Antibody Fv mutants against beta-L-arabinobiosidase

The target is beta-L-arabinobiosidase (hypBA2) from Bifidobacterium longum subsp. longum.

Target sequence: TNVDSASKSTTNVAKDADVTGTTYAEKDTNYPAKNAVDGKTVMESFWGTKGSENKTDTLNIKFKDGKQKIDDIRLYFYQSSSSQTISGYAEPANYKLEYQKDDGTWAPIADQVRTPNYAGANYNRIQFTPVETTTIRVTFTPQAGMAVGVKEIEAYNT

Starting template, numbered sequentially along each chain: VH: QVQLVQSGAEVKKPGASVKVSCKAFGYTFELYFLHWVRQAPGQGLEWVGWIHPNSGATNYAQKFQGRVTMTRDTSISTAYMELSRLRSDDTAVYYCARIWQAYDAFDIWGQGTMVTVSS VL: DIQMTQSPSSVSASVGDRVTIACRASESISSNLNWYQQRPGKAPQLLIYAASWLQSGVPSRFSGSGSGTDFTLTINSLQPEDFATYYCQQSITYPYTFGGGTKLEIK

This is the structural model for those sequences.
């Protein structure tokens, strides 16, 4: 039957999340943070950090439906090509995943298995020991001379 | 089984250059950044920079910018670090290290290459 | 750059003792702190990642704790192979920086 499989969700709980607290937000870019959670992975819909003078920038994702159990995050990066009119973007040198505990403090997501291990140019899947949280944040370290574009971040309980 | 094997010790005069190699065994070289870290005799550890093994992109600590060049040859799973215009305070053991990117932890280190710069 | 300060710089201890080593970051690094053990004449080896998680194969007598700016490595019931130098490393931003090291010597 589907009873046991229905206890697992294929729902992206990050879709339409509150991105308040993102460090390089709407005022500083034509590619605002909400584009990373709008359910679209096309090149026109990304959060872009071009122009940021921060060493790192953090995308803050507060789930619209409150506390969720998650064990699977997917990250989609924008990468400029030689024929693109939107230039200066490459996948980050790295990204760090944290979740917010009930007491409001942040903890790293433990036991991560990343596919691929380094930040892949487009698609990245991160599987981990499940956490229950209202909010995740991802801190991006750009490659030298490049900006980070996040087309989408998704979160699942698989 | 998983290991990084570095080239042998080098003795250089001030003003010369040195190129250290680092060959990977037991894992897919193209899937991990390789970092370089040095240690002067009796002192602590100092980060030099990294190379992306697939794209060849690099990032260097500001202190080494303009003097260090990191390269790789993916066909032989080997990374290189070249340091130019050597001076006596470049005397150190130079390590290559693989990084576990989820935590930016150096989980595999080469055995180290002693570079001695003396007049 | 984030400065990492370790204390003490050295400690003498006997087999069976409990030892605590401190590491302080000049600004908050959350839990982005790794610990390494370096035996004389050898490369460093990863011991603890993300402040408190043991690397595979590391004995359970090692533990790490802390968050923010203050971190601790604890070794319970020292063994002869534990006499080495220990380094902390922040992993939040480039350049990655290391503490000055703590040399653990046999008493």
């Amino acid at each position: 039957t589907n009873v046991d499989s229905a206890s697992k969700s294929t729902t992206n709980v990050a879709k339409d999340a509150d991105v308040t607290g993102t460090t390089y937000a709407e005022k500083d870019t034509n590619y605002p943070a909400k584009n990373a959670v709008d359910g679209k992975t096309v090149m026109e819909s990304f959060w872009g950090t071009k122009g940021s003078e921060n060493k790192t920038d953090t995308l803050n994702i507060k789930f619209k439906d409150g506390k969720q159990k998650i064990d699977d995050i997917r990250l989609y990066f924008y990468q400029s090509s030689s024929s693109q009119t939107i230039s200066g973007y490459a996948e980050p040198a790295n990204y760090k995943l944290e979740y917010q505990k009930d007491d409001g403090t942040w903890a790293p997501i433990a036991d991560q298995v990343r596919t691929p291990n380094y930040a892949g140019a487009n698609y990245n899947r991160i599987q981990f020991t499940p956490v229950e949280t209202t909010t995740i944040r991802v801190t991006f370290t750009p490659q030298a001379g490049m900006a980070v574009g996040v087309k989408e971040i998704e979160a699942y309980n698989t | 089984q998983v290991q990084l094997v570095q080239s042998g010790a080098e003795v250089k005069k001030p003003g010369a250059s040195v190129k250290v190699s680092c060959k990977a065994f037991g894992y897919t070289f193209e899937l991990y950044f390789l970092h370089w870290v040095r240690q002067a005799p009796g002192q602590g550890l100092e980060w030099v920079g990294w190379i992306h093994p697939n794209s060849g992109a690099t990032n260097y600590a500001q202190k080494f910018q303009g003097r260090v060049t990191m390269t790789r040859d993916t066909s032989i799973s080997t990374a290189y670090m070249e340091l130019s215009r050597l001076r006596s305070d470049d005397t150190a053991v130079y390590y290559c290290a693989r990084i576990w990117q989820a935590y930016d932890a150096f989980d595999i280190w080469g055995q180290g290459t002693m570079v001695t710069v003396s007049s | 750059d984030i400065q990492m300060t370790q204390s003490p710089s050295s400690v003498s201890a006997s087999v069976g003792d409990r030892v605590t080593i401190a590491c302080r970051a000049s600004e908050s690094i959350s839990s982005n702190l790794n610990w390494y053990q370096q035996r004389p004449g050898k490369a460093p080896q990863l011991l603890i990642y993300a402040a408190s998680w043991l690397q595979s194969g590391v004995p359970s007598r090692f533990s790490g704790s802390g968050s923010g700016t203050d971190f601790t490595l604890t070794i319970n019931s020292l063994q002869p192979e534990d006499f080495a130098t220990y380094y902390c490393q922040q992993s939040i931003t480039y350049p990655y920086t290391f503490g000055g090291g703590t040399k653990l010597e046999i008493k």

All structures and binding outcomes here are computational predictions, not laboratory measurements.

1. Problem: What follows from changing heavy-chain Ala57 to Tyr in CDR-H2? Solution: Predicted affinity is lower, so the template stays. Like alanine, tyrosine only grazes target Gln143. Elsewhere, light-chain Trp53 gains packing against target Pro108 and Ile109, while heavy-chain Tyr103 loses its packing against target Gln112. The bulky ring may shift the fit without earning a useful contact itself.

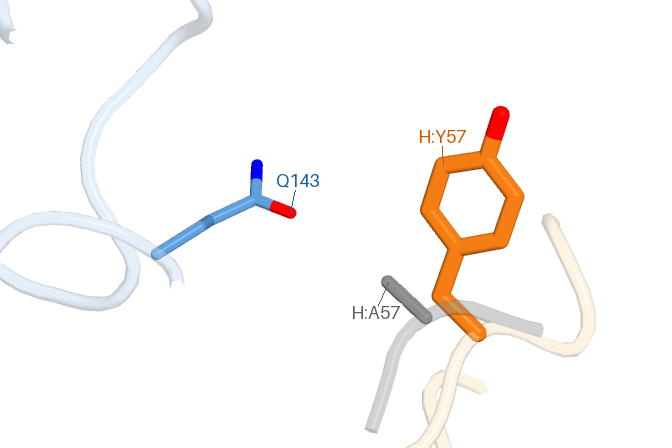
Heavy-chain Ala57 to Tyr, with the old side chain gray, the new one orange and target Gln143 blue. These views use one predicted model apiece and draw its polar contacts as dashes; the text counts only contacts that most of the models share.

2. Problem: How does light-chain Thr93 to Trp, in CDR-L3, fare? Solution: Predicted affinity is about the same, and the change is not kept. Threonine scarcely reaches target Lys55, whereas tryptophan rests against both it and target Thr56. Heavy-chain Trp100 gains a hydrogen bond to the backbone of target Gln112, but light-chain Ser30 loses one to target Glu98, so gains and losses may cancel.

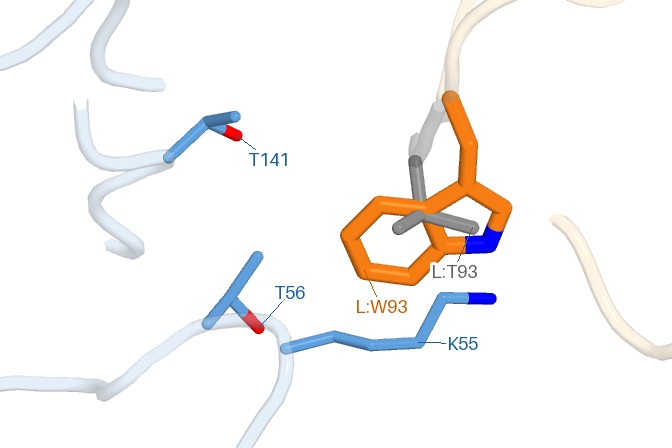
Light-chain Thr93 to Trp, with target Lys55, Thr56 and Thr141.

3. Problem: What does heavy-chain Ala57 to Ser do? Solution: The mutant is predicted to bind about as tightly as the template, which stays. Serine adds a hydroxyl but, like alanine, only brushes target Gln143, perhaps being too short to bond with it. A hydrogen bond appears between the backbone of heavy-chain Glu30 and target Tyr118, without evident benefit.

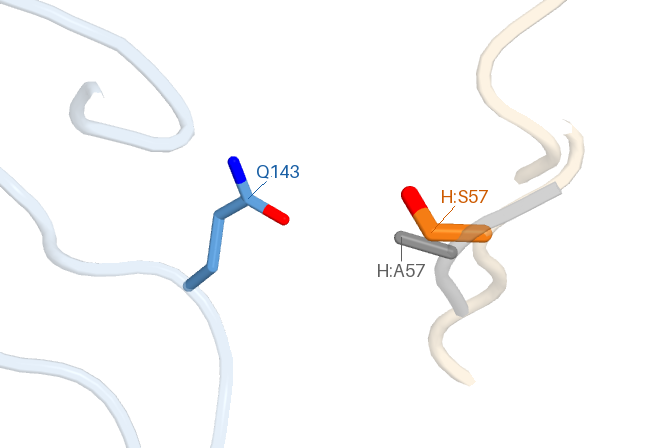
Heavy-chain Ala57 to Ser, with target Gln143.

4. Problem: What is the effect of heavy-chain Tyr103 to His in CDR-H3? Solution: Predicted affinity is far lower, and the template stands. Tyrosine hydrogen-bonds to the backbone of target Ile109, Asp111 and Gln112 and lies against Gln112. With histidine, the antibody cannot be placed reliably. The smaller ring, lacking a hydroxyl, probably cannot reproduce that anchoring.

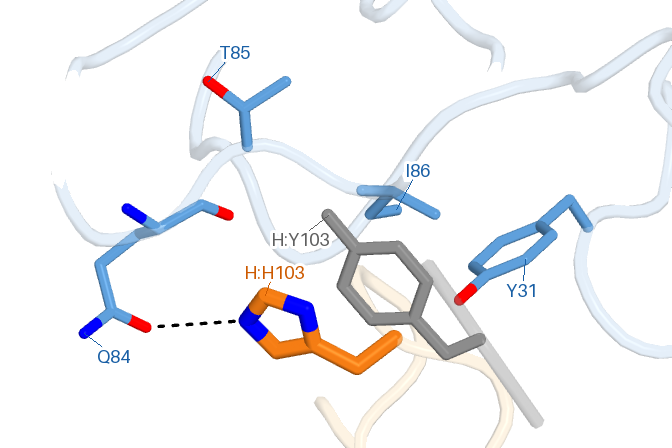
Heavy-chain Tyr103 to His, with the old binder laid onto the new pose and target Tyr31, Gln84, Thr85 and Ile86 drawn.

5. Problem: How does heavy-chain Ala57 to Asn compare with the template? Solution: This mutant is predicted to bind more tightly and becomes the template. A glancing contact with target Gln143 turns into a hydrogen bond. Asparagine's amide seems to offer a reach and geometry that alanine, serine and the much larger tyrosine lack.

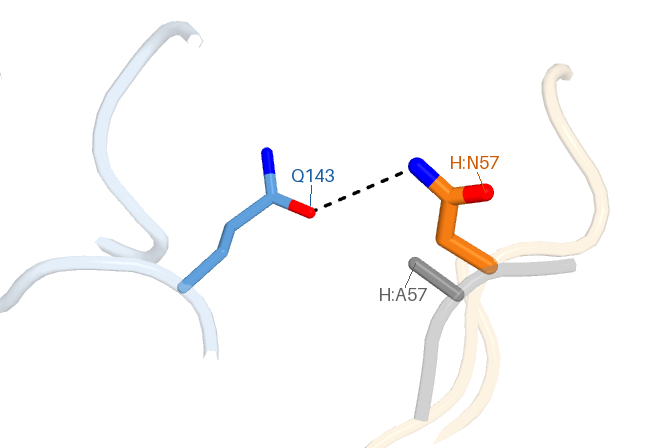
Heavy-chain Ala57 to Asn, with target Gln143.

6. Problem: What happens with heavy-chain His52 to Trp in CDR-H2 plus heavy-chain Gln101 to Leu in CDR-H3? Solution: The mutant is predicted to bind much more weakly, and neither change is kept. Both positions still lie against target Tyr118, but leucine loses glutamine's hydrogen bond to the backbone of target Ala93 and its packing against target Asn117. Heavy-chain Phe33 also leaves target Tyr118, although other contacts form. Lost polarity or added bulk could be responsible.

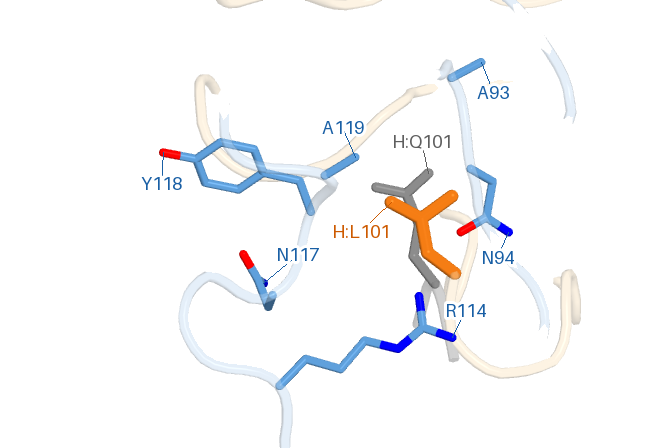
Heavy-chain Gln101 to Leu, with target Ala93, Asn94, Asn117 and Tyr118.

7. Problem: What comes of heavy-chain Tyr103 to Arg? Solution: Predicted affinity falls sharply, so the template is retained. No dependable binding pose emerges. Arginine can donate hydrogen bonds, but its flexible, charged side chain apparently cannot replace the phenol ring against the target backbone from Ile109 to Gln112.

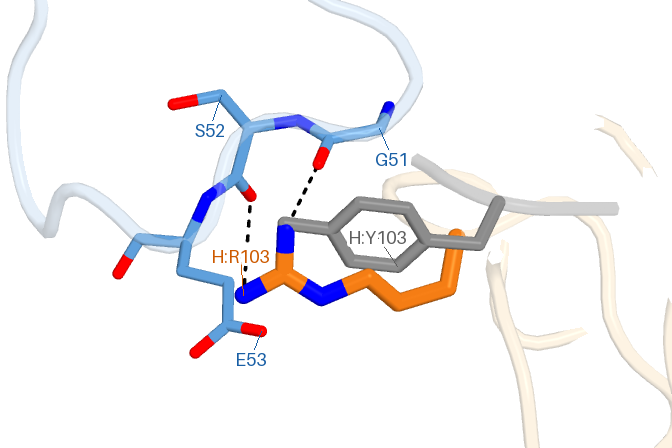
Heavy-chain Tyr103 to Arg, with the old binder laid onto the new pose and target Gly51, Ser52 and Glu53 drawn.

8. Problem: What results from heavy-chain Gln101 to His together with light-chain Asn32 to Tyr in CDR-L1? Solution: Predicted affinity is higher, and both changes enter the template. Histidine gives up glutamine's hydrogen bonds to target Ala93 and Asn94, stays against target Asn117 and Tyr118, and bonds through its backbone to target Arg114. Tyrosine trades a hydrogen bond to target Lys96 for packing across target Lys96, Glu98 and Pro108. Broader packing may help, but neither change can be credited alone.

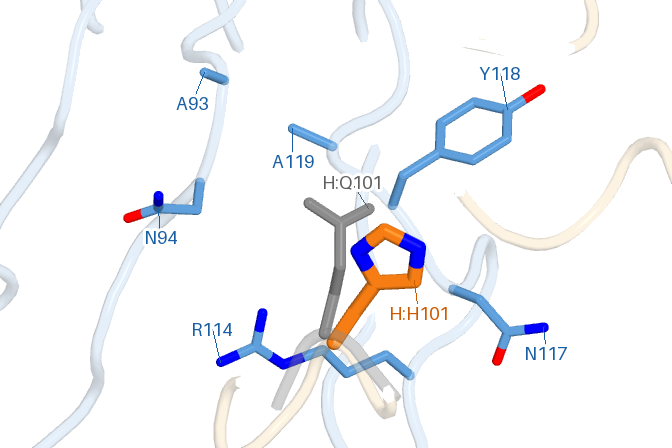
Heavy-chain Gln101 to His, with target Ala93, Asn94, Arg114, Asn117 and Tyr118.

9. Problem: How do heavy-chain Leu31 to His in CDR-H1 and light-chain Tyr32 to Gln fare together? Solution: Predicted affinity hardly moves, and the template stays. Either residue at heavy-chain position 31 only skims target Asn117 and Tyr118. Glutamine keeps tyrosine's packing against target Lys96 but not Glu98 or Pro108. New contacts, including heavy-chain Pro53 against target Tyr118, may compensate.

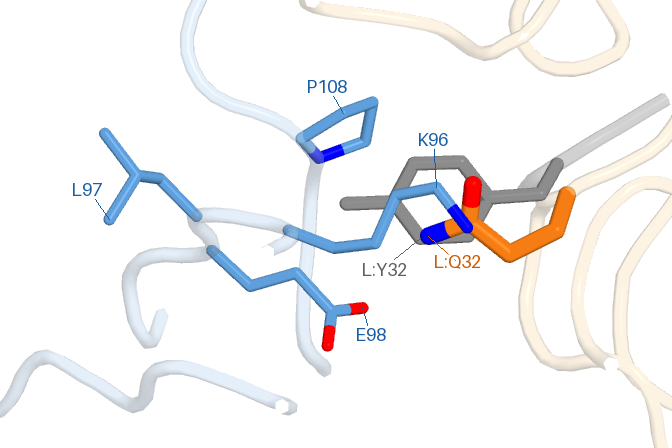
Light-chain Tyr32 to Gln, with target Lys96, Leu97, Glu98 and Pro108.

10. Problem: What do the heavy-chain changes Glu30 to Val in CDR-H1, His101 to Asp and Tyr103 to Leu do together? Solution: The mutant is predicted to bind far more weakly and is set aside. Valine preserves the backbone hydrogen bond to target Tyr118, and aspartate adds hydrogen bonds to target Asn117. Leucine rests on target Ala110 but loses all of tyrosine's bonds to the target backbone. That loss is the likeliest cause, given the single changes at this position.

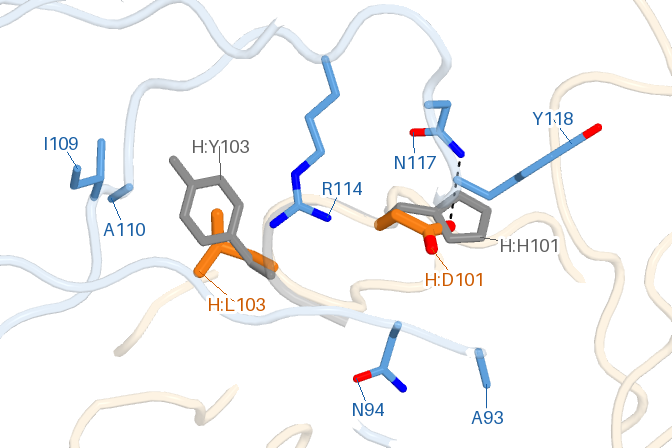
Heavy-chain His101 to Asp and Tyr103 to Leu, with target Ile109, Ala110, Arg114, Asn117 and Tyr118.

11. Problem: What about heavy-chain Ala102 to Asp in CDR-H3 with light-chain Tyr32 to Asn? Solution: Predicted affinity is much lower, leaving the template in place. Alanine sits against target Gln112 and Arg114, and tyrosine against target Lys96, Glu98 and Pro108, but the mutant has no trustworthy pose. Earlier templates tolerate that asparagine, so suspicion falls on aspartate, which may fit poorly despite the nearby positive charge.

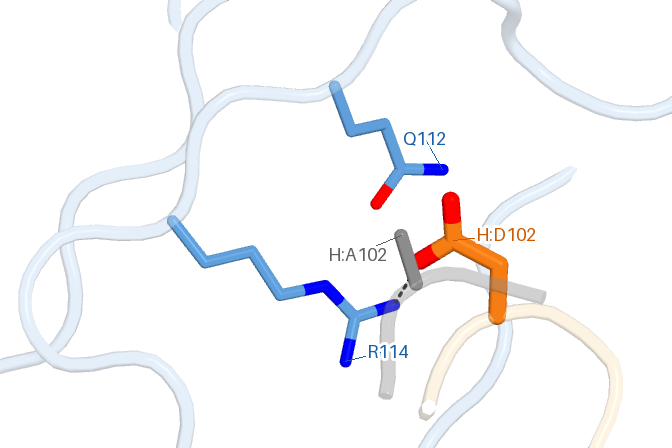
Heavy-chain Ala102 to Asp, with target Gln112 and Arg114.

12. Problem: What is the outcome of heavy-chain Asp104 to Leu in CDR-H3 with light-chain Tyr32 to Asn? Solution: This pair is predicted to bind much more weakly and is not carried forward. Leucine cannot form aspartate's salt bridge to target Lys96, and the tyrosine ring covering that lysine is also removed. The new pose is too uncertain to interpret, but disturbing both partners of the lysine plausibly explains the drop.

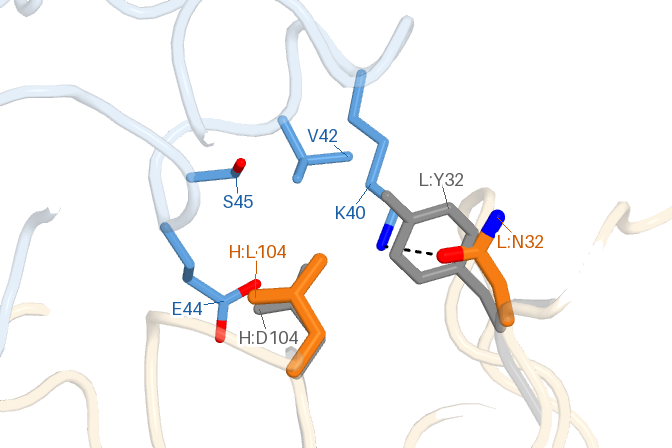
Heavy-chain Asp104 to Leu and light-chain Tyr32 to Asn, with the old binder laid onto the new pose and target Lys40, Val42, Glu44 and Ser45 drawn.

13. Problem: How does a mutant with the heavy-chain changes Glu30 to Val, His52 to Leu and Ala102 to Tyr compare? Solution: Its predicted affinity is far lower, and the template holds. The original glutamate and histidine contact target Tyr118, while alanine nestles against target Gln112 and Arg114. Tyrosine may overfill alanine's space, but with simultaneous changes and no reliable pose, the cause is unresolved.

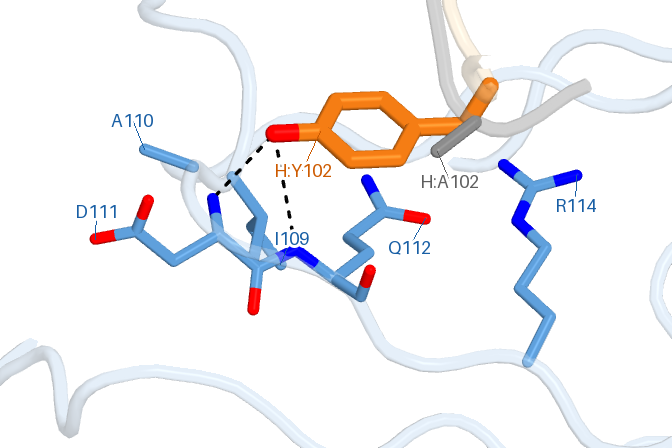
Heavy-chain Ala102 to Tyr, with target Ile109, Ala110, Asp111, Gln112 and Arg114.

14. Problem: What follows from heavy-chain Glu30 to Thr and Leu31 to Ser, plus light-chain Ile92 to Trp in CDR-L3? Solution: The mutant is predicted to bind more tightly and becomes the template. Threonine keeps the backbone hydrogen bond to target Tyr118, and serine remains as peripheral as leucine. Where isoleucine only grazes target Lys96 and Thr141, tryptophan lies against target Lys96 and Thr139. Its broad ring may cover these strands better, although its contribution is not isolated.

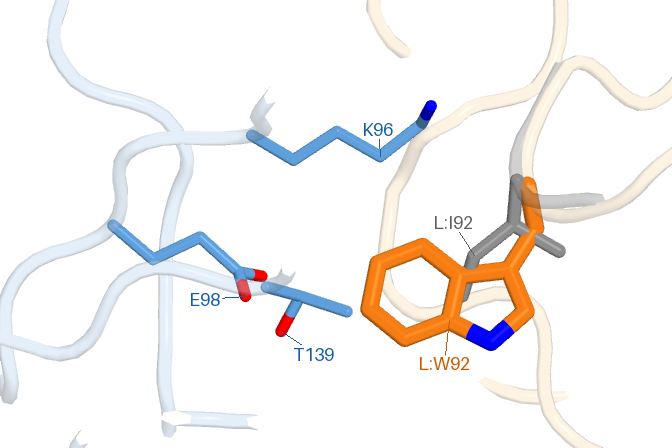
Light-chain Ile92 to Trp, with target Lys96, Glu98 and Thr139.

Mutant 14 is the best overall, predicted to bind far more tightly than the start. It carries heavy-chain Thr30, Ser31, Asn57 and His101, with light-chain Tyr32 and Trp92.

Final sequence: VH: QVQLVQSGAEVKKPGASVKVSCKAFGYTFTSYFLHWVRQAPGQGLEWVGWIHPNSGNTNYAQKFQGRVTMTRDTSISTAYMELSRLRSDDTAVYYCARIWHAYDAFDIWGQGTMVTVSS VL: DIQMTQSPSSVSASVGDRVTIACRASESISSYLNWYQQRPGKAPQLLIYAASWLQSGVPSRFSGSGSGTDFTLTINSLQPEDFATYYCQQSWTYPYTFGGGTKLEIK

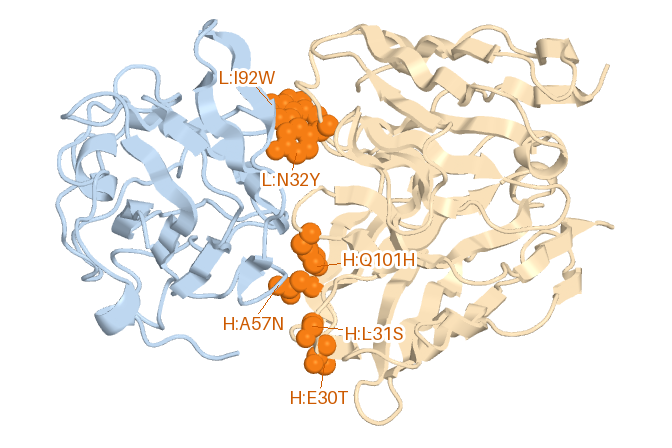
The final complex, with the target pale blue, the binder pale orange and side chains that differ from the start as orange spheres.

Against this target, the predictions favor an interface built around CDR-H3. Heavy-chain Tyr103 bonds to the target backbone, small heavy-chain Ala102 fits against target Gln112 and Arg114, and acidic heavy-chain Asp104 pairs with target Lys96. An amide at heavy-chain position 57 reaches target Gln143. Heavy-chain His101 against target Asn117 and Tyr118, and aromatic rings at light-chain positions 32 and 92 around target Lys96, are favored as parts of combined changes, though glutamine at light-chain position 32 does comparably in one pairing.

The clearest things to avoid are replacing heavy-chain Tyr103 and putting tyrosine at heavy-chain position 57. Combined mutants also caution, less directly, against enlarging heavy-chain Ala102, removing the charge of heavy-chain Asp104, or replacing heavy-chain His52 beside target Tyr118.